Changing a nanobody one residue at a time

The target is an HTH cro/C1-type domain-containing protein from Bacteroidota.

Target sequence: MTKISKEDNVFLKALGKRIRDIRKEKGFTQVELGDMIDMEKPNMNRLEKGGTNPTILTLKKICIALGITLDYLLLDLQQND

Starting nanobody, numbered sequentially along the chain: QVQLQESGGGLVQAGGSLRLSCAASERISDDYIMGWFRQGPGKEREFAAAIFLIEDFTYYADSVKGRFTISRDNDKNTVYLQMNSLKPDDTAVYYCAAVEWRRSGNPGRPEAYDYWGQGTQVTVSS

Backbone model:
Amino acid sequence: MTKISKEDNVFLKALGKRIRDIRKEKGFTQVELGDMIDMEKPNMNRLEKGGTNPTILTLKKICIALGITLDYLLLDLQQND
Amino acid sequence: QVQLQESGGGLVQAGGSLRLSCAASERISDDYIMGWFRQGPGKEREFAAAIFLIEDFTYYADSVKGRFTISRDNDKNTVYLQMNSLKPDDTAVYYCAAVEWRRSGNPGRPEAYDYWGQGTQVTVSS
């Protein structure tokens, strides 16, 4: 199995931060969002810190719960270098 | 604008069941969230259940999980709350609420909803 590259880790951290920022803006705690998508708080926290590579179906659930589209979630993940 | 009307409330003994209905004045599109809230005597309005119509995704407060079920009519004008194993603590006025999915913040919070019904009283006697 191929290791996650340094560039992929940067992407996963950006994705996690984007999810956390939108969650906070929408007024969810990690527990509340996790409960809506059947994800326990430690796993929600790890995802938000870029420690997991979520499936596309997990991202879909998150978007539905947060009231956003997948393209909105992904919009700014490839920012400046 | 959407007008909501609850029905099905009443007096029931502990351990019993009731089904509440929330009828909308017009067809509710699948991009809505519908919720049920309740307000007991001397308490603040609290979340009970919500359904995201886009995928029939449901969400429940811990206090009702496993006992209450939110669902919708296939004709899309009515949302139901099936309440089983009722307890005296479930005594409250039950309110139906609605919001467009993309406008919603946290659907477990009453502030997330734009439209509200008038409420229906549920009384659970011991």
């Amino acid at each position: 199995m191929t290791k996650i590259s340094k560039e992929d880790n940067v992407f996963l951290k950006a994705l996690g931060k984007r999810i956390r920022d939108i969650r906070k803006e929408k007024g969810f705690t990690q527990v509340e969002l996790g409960d809506m998508i059947d994800m326990e708080k430690p796993n929600m926290n790890r995802l938000e810190k870029g420690g997991t590579n979520p499936t596309i179906l997990t991202l879909k659930k998150i978007c539905i719960a947060l009231g956003i589209t997948l393209d909105y979630l992904l919009l700014d993940l490839q920012q400046n270098d | 604008q959407v007008q909501l009307q609850e029905s099905g409330g009443g007096l029931v003994q502990a351990g019993g069941s009731l089904r509440l209905s929330c009828a909308a004045s017009e067809r509710i599109s699948d991009d809505y969230i519908m919720g049920w809230f309740r307000q007991g005597p001397g308490k603040e309005r609290e979340f009970a259940a919500a359904i995201f119509l886009i995928e029939d995704f449901t969400y429940y407060a811990d206090s009702v999980k496993g006992r209450f079920t939110i669902s919708r009519d296939n004709d899309k004008n009515t949302v139901y709350l099936q309440m089983n194993s009722l307890k005296p603590d479930d005594t409250a006025v039950y309110y139906c609420a609605a919001v467009e999915w993309r406008r919603s913040g946290n659907p477990g919070r009453p502030e997330a909803y734009d439209y509200w019904g008038q409420g229906t009283q549920v009384t659970v006697s011991s």

All structures and binding outcomes here are a model's predictions, not laboratory measurements.

1. Q: What does E55→D do in the binder's CDR2? A: Predicted binding is weaker. E55 forms a salt bridge with target K60 and rests against target I64. Aspartate keeps the charge but loses the bridge and only grazes I64, probably because it is one carbon shorter. The starting design remains the baseline.

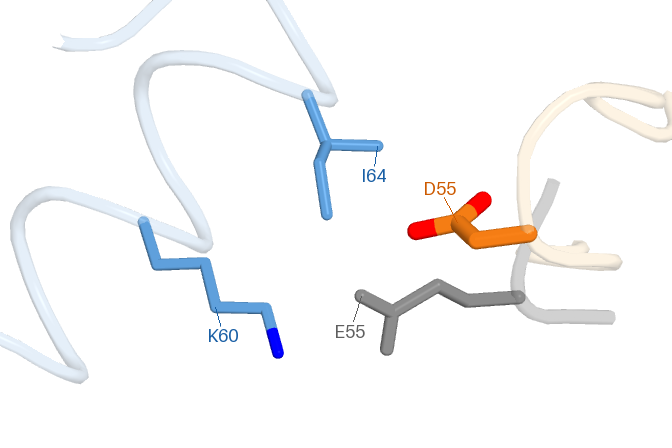
E55→D beside target K60 and I64, with the old side chain gray, the new one orange and target residues blue. Each close-up shows one of several predicted models, with close polar atoms joined by dashes; only those that persist from model to model count as bonds in the text.

2. Q: How does P107→F in CDR3 fare? A: The predicted effect is negative. Phenylalanine keeps proline's contacts with target F28 and M36 and adds A65, but binder F52 loses M36. The larger ring may crowd its neighbor, or the loop may need proline's rigidity. P107 stays.

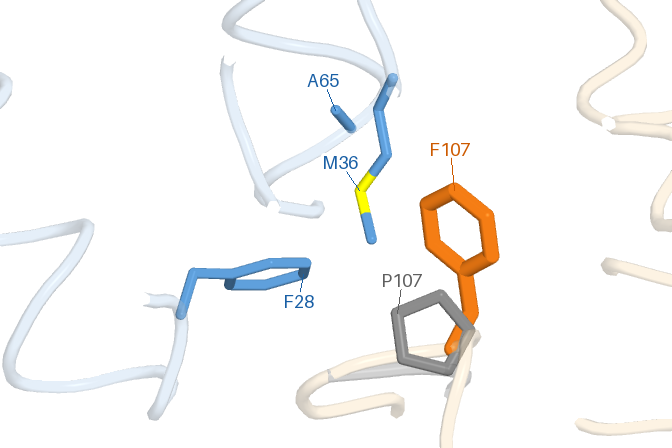
P107→F with target F28, M36 and A65.

3. Q: What follows from W101→Q in CDR3? A: The design is less likely to bind, by the model. Tryptophan hydrogen-bonds to the backbone of target I64 and lies against I64, G67 and I68. Glutamine preserves the bond but packs only against G67, suggesting that the broad ring matters. W101 stays.

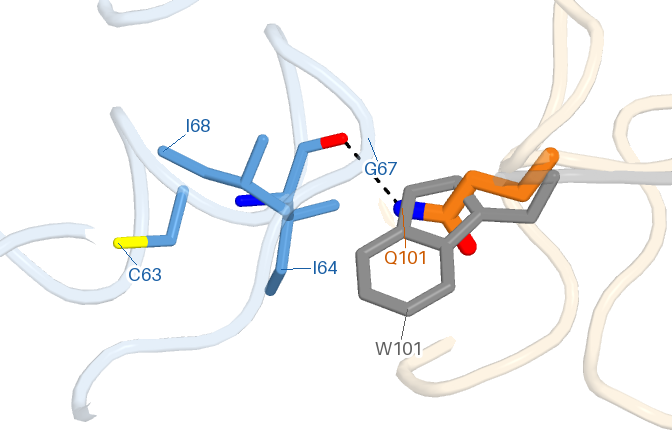
W101→Q with target C63, I64, G67 and I68.

4. Q: And I54→W in CDR2? A: Predicted binding weakens. Isoleucine just brushes target I64, and tryptophan finds no lasting contact. Elsewhere, the backbone of binder S104 gains a hydrogen bond to target K26, so the contacts do not readily explain the decline. The change is dropped.

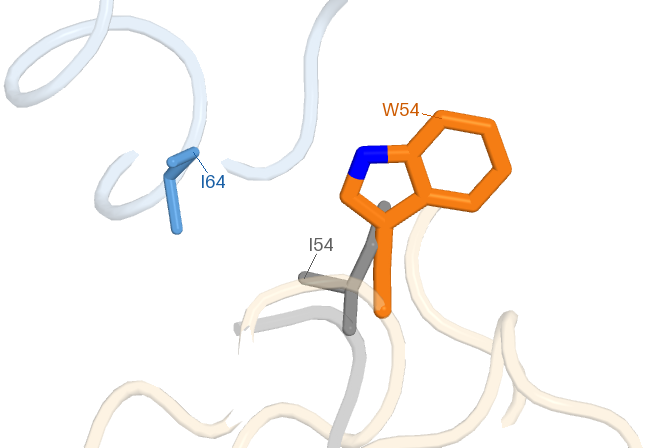
I54→W with target I64.

5. Q: What happens with F52→Y in CDR2? A: Predicted binding is stronger. Both rings sit against target M36, I64 and A65, but tyrosine also hydrogen-bonds to the backbone of A65. Its hydroxyl appears to satisfy a polar group without sacrificing nonpolar packing. Y52 joins the baseline.

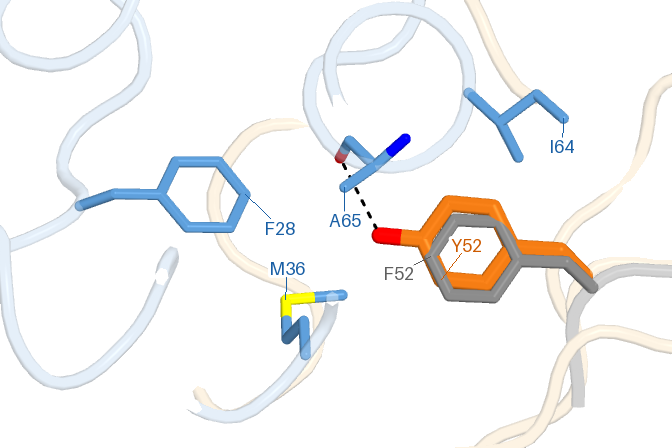
F52→Y with target F28, M36, I64 and A65.

6. Q: How does the model respond to W101→L in CDR3? A: The predicted effect is negative. Leucine contacts only target G67, giving up both the packing against I64 and I68 and the hydrogen bond to I64. Being hydrophobic is apparently not enough here, and W101 is retained.

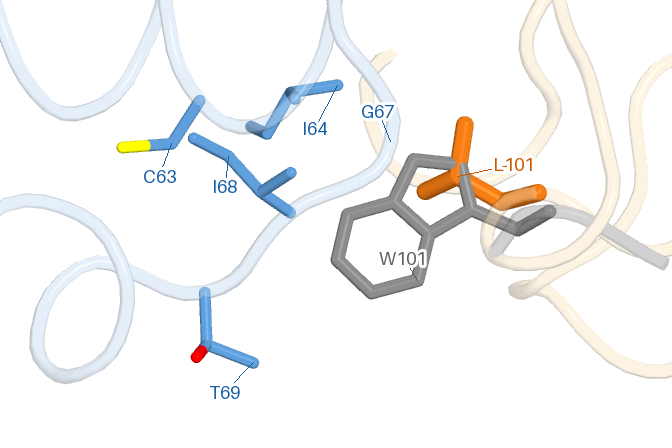
W101→L with target C63, I64, G67, I68 and T69.

7. Q: What does G105→M do in CDR3? A: The design is more likely to bind, by the model. Glycine has only marginal contact with target K26 and F28, whereas methionine settles against K26. Lysine's long hydrocarbon stem plausibly suits a flexible nonpolar partner. M105 is carried forward.

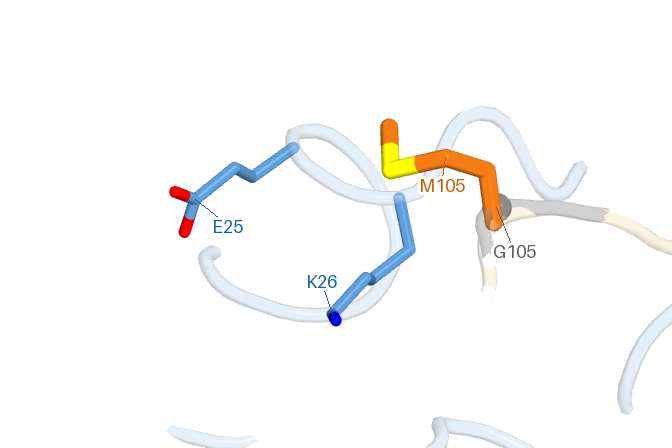
G105→M with target E25 and K26.

8. Q: How does E55→D fare with Y52 and M105 in place? A: Predicted binding is weaker, as in round 1. This time aspartate does pack against target I64, yet the salt bridge to target K60 again disappears. That points to the bridge as the important loss. E55 stays.

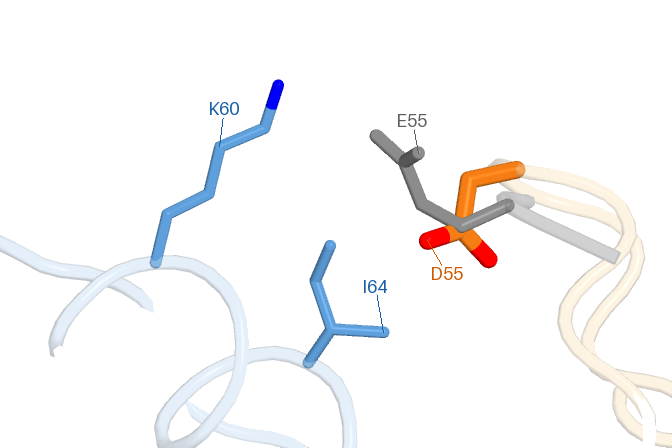
E55→D with target K60 and I64.

9. Q: What comes of G108→L in CDR3? A: The predicted effect is positive. Glycine makes no consistent contact, while leucine leans on target E32, presumably along its nonpolar carbons. Binder Y59 also regains a contact with target D35 that it had at the start, and either could contribute. The baseline now includes L108.

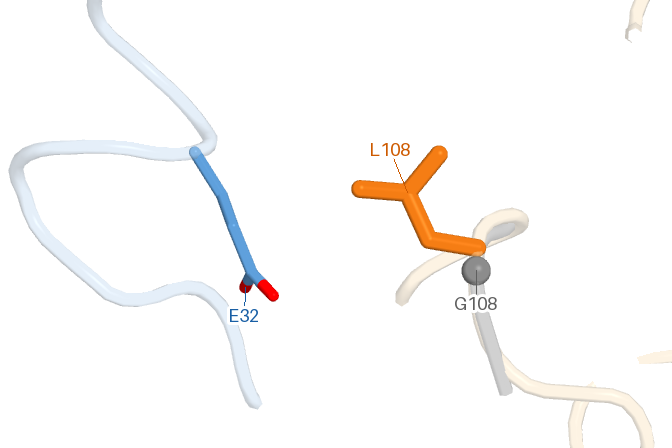
G108→L with target E32.

10. Q: What about N106→S in CDR3? A: By the model, the design is less likely to bind. Asparagine hydrogen-bonds to target E32 and the backbone of target G27, and packs against G27 and F28. Serine keeps only the F28 contact and a backbone-to-backbone bond with target K26. It is probably too short to replace the amide, so N106 remains.

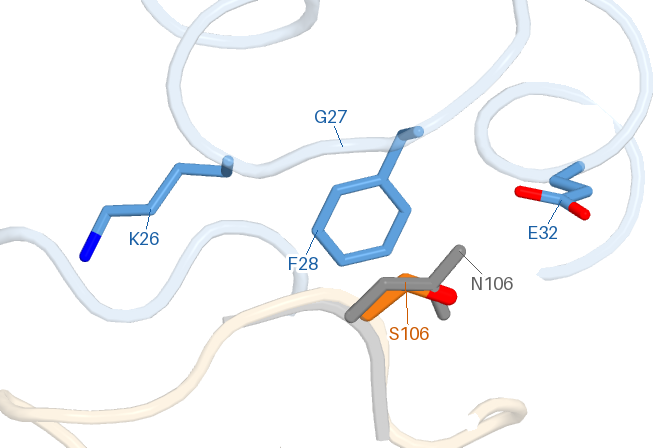
N106→S with target K26, G27, F28 and E32.

11. Q: What does R102→Q bring in CDR3? A: Predicted binding is about the same. Arginine only skims target K26 and G67, and glutamine does likewise while also brushing T69. The positive charge seems to contribute little here. The baseline keeps R102.

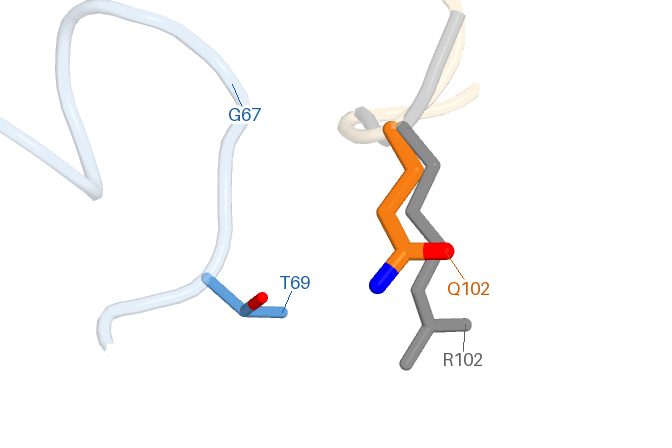
R102→Q with target G67 and T69.

12. Q: How does S104→W in CDR3 turn out? A: Predicted binding is much weaker. The hydrogen bond from serine's backbone to target K26 is lost, and tryptophan scarcely meets target E25 and K26. Binder E55 also loses its packing against target I64, hinting that the bulky ring shifts how the nanobody sits. S104 stays.

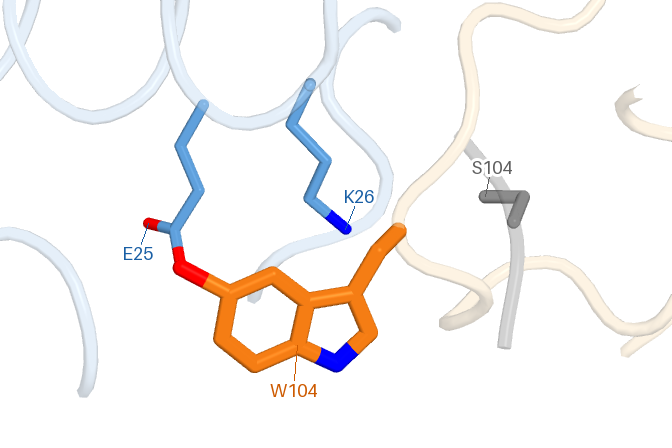
S104→W with target E25 and K26, the old binder laid onto the new pose.

13. Q: What is the result of Y52→V in CDR2? A: The predicted effect is strongly negative. Valine touches only target I64, losing M36, A65 and the hydrogen bond to A65, while binder Y59 loses target D35. A short, branched side chain seems unable to span this patch. Y52 is kept.

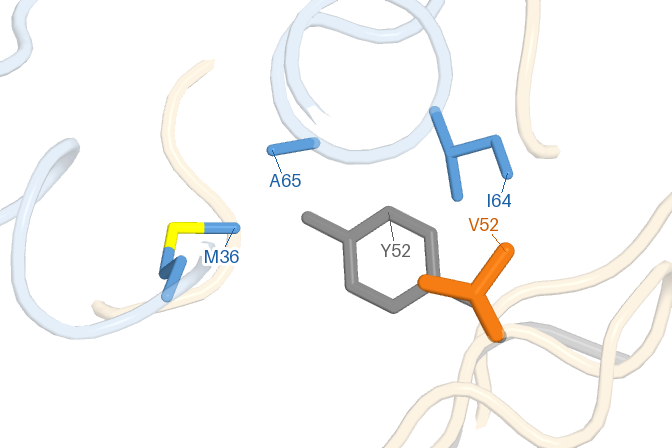
Y52→V with target M36, I64 and A65.

14. Q: And Y52→W at the same position? A: The design is about as likely to bind as the baseline, by the model. Tryptophan covers target M36, I64 and A65, and hydrogen-bonds to the backbone of I64 instead of A65. The variants together suggest that this position favors an aromatic ring with a hydrogen-bond donor. Y52 remains.

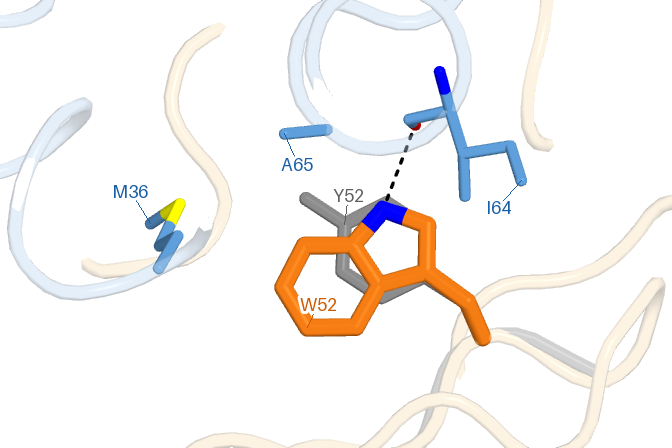
Y52→W with target M36, I64 and A65.

15. Q: What does R102→P do in CDR3? A: The predicted effect is roughly neutral. Proline merely grazes target G67, as arginine does, and loses the faint contact with target K26. Neighboring binder R103 gains a backbone-to-backbone hydrogen bond with G67, without evident benefit. The baseline is unchanged.

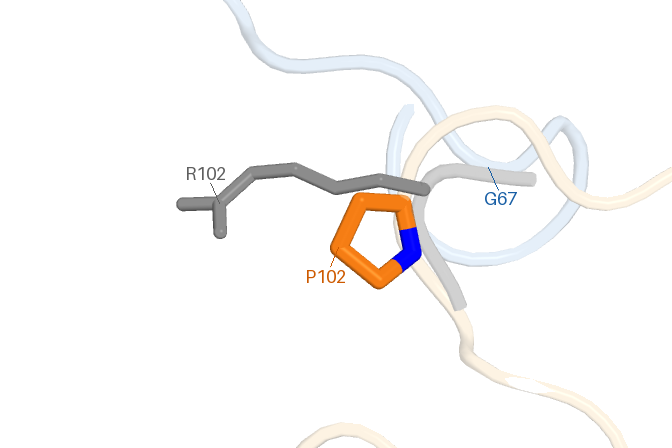
R102→P with target G67.

16. Q: How does R109→N in CDR3 compare? A: Predicted binding hardly changes. Arginine's salt bridge with target E32 is lost, and asparagine makes no stable contact in its place. The contacts do not show why this costs so little, though water can weaken an exposed salt bridge. R109 stays.

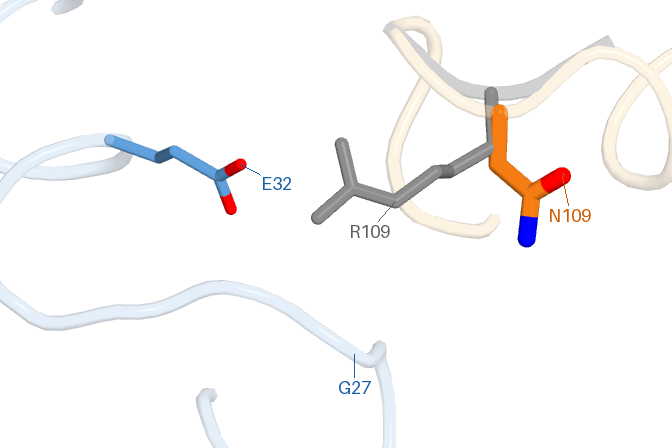
R109→N with target G27 and E32.

17. Q: What happens with S104→I in CDR3? A: The predicted effect is negative. Isoleucine keeps serine's backbone hydrogen bond to target K26, so the contacts leave this result unexplained. Taken with round 12, it suggests that larger nonpolar side chains suit this part of the loop poorly. S104 is retained.

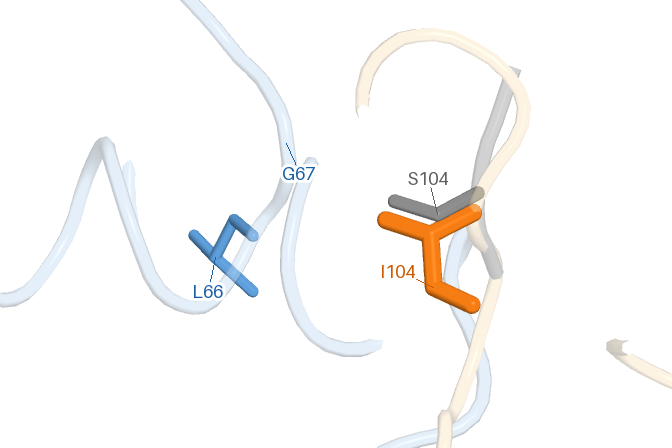
S104→I with target L66 and G67.

The best design overall is the baseline from round 9, carrying F52→Y, G105→M and G108→L. Its predicted binding is much stronger than that of the starting nanobody, and the model is confident in the interface.

Final sequence: QVQLQESGGGLVQAGGSLRLSCAASERISDDYIMGWFRQGPGKEREFAAAIYLIEDFTYYADSVKGRFTISRDNDKNTVYLQMNSLKPDDTAVYYCAAVEWRRSMNPLRPEAYDYWGQGTQVTVSS

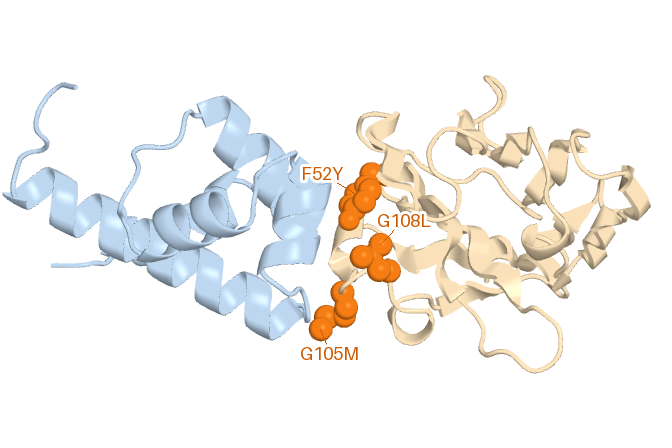
The final complex, with the target pale blue, the binder pale orange and side chains that differ from the start as orange spheres.

What does this target want from a binder? On the nonpolar patch formed by target M36, I64 and A65, the predictions favor an aromatic side chain that can hydrogen-bond to the backbone: tyrosine or tryptophan at binder position 52. They favor W101 across target I64 through T69, and E55, long enough to reach target K60. Binder F57 and Y59 also cover target M36, though neither is varied here.

Around target K26, G27, F28 and E32, the predictions favor the hydrogen bonds of binder N106, proline at 107 and a small serine at 104. Nonpolar side chains do better than glycine at 105 and 108, where methionine and leucine rest against target K26 and E32. Binder positions 102 and 109 tolerate the replacements tried.

The changes to avoid, by these predictions, are smaller side chains at binder positions 52, 55, 101 and 106, and bulkier ones at 54, 104 and 107, with the heaviest penalties for valine at 52 and tryptophan at 104.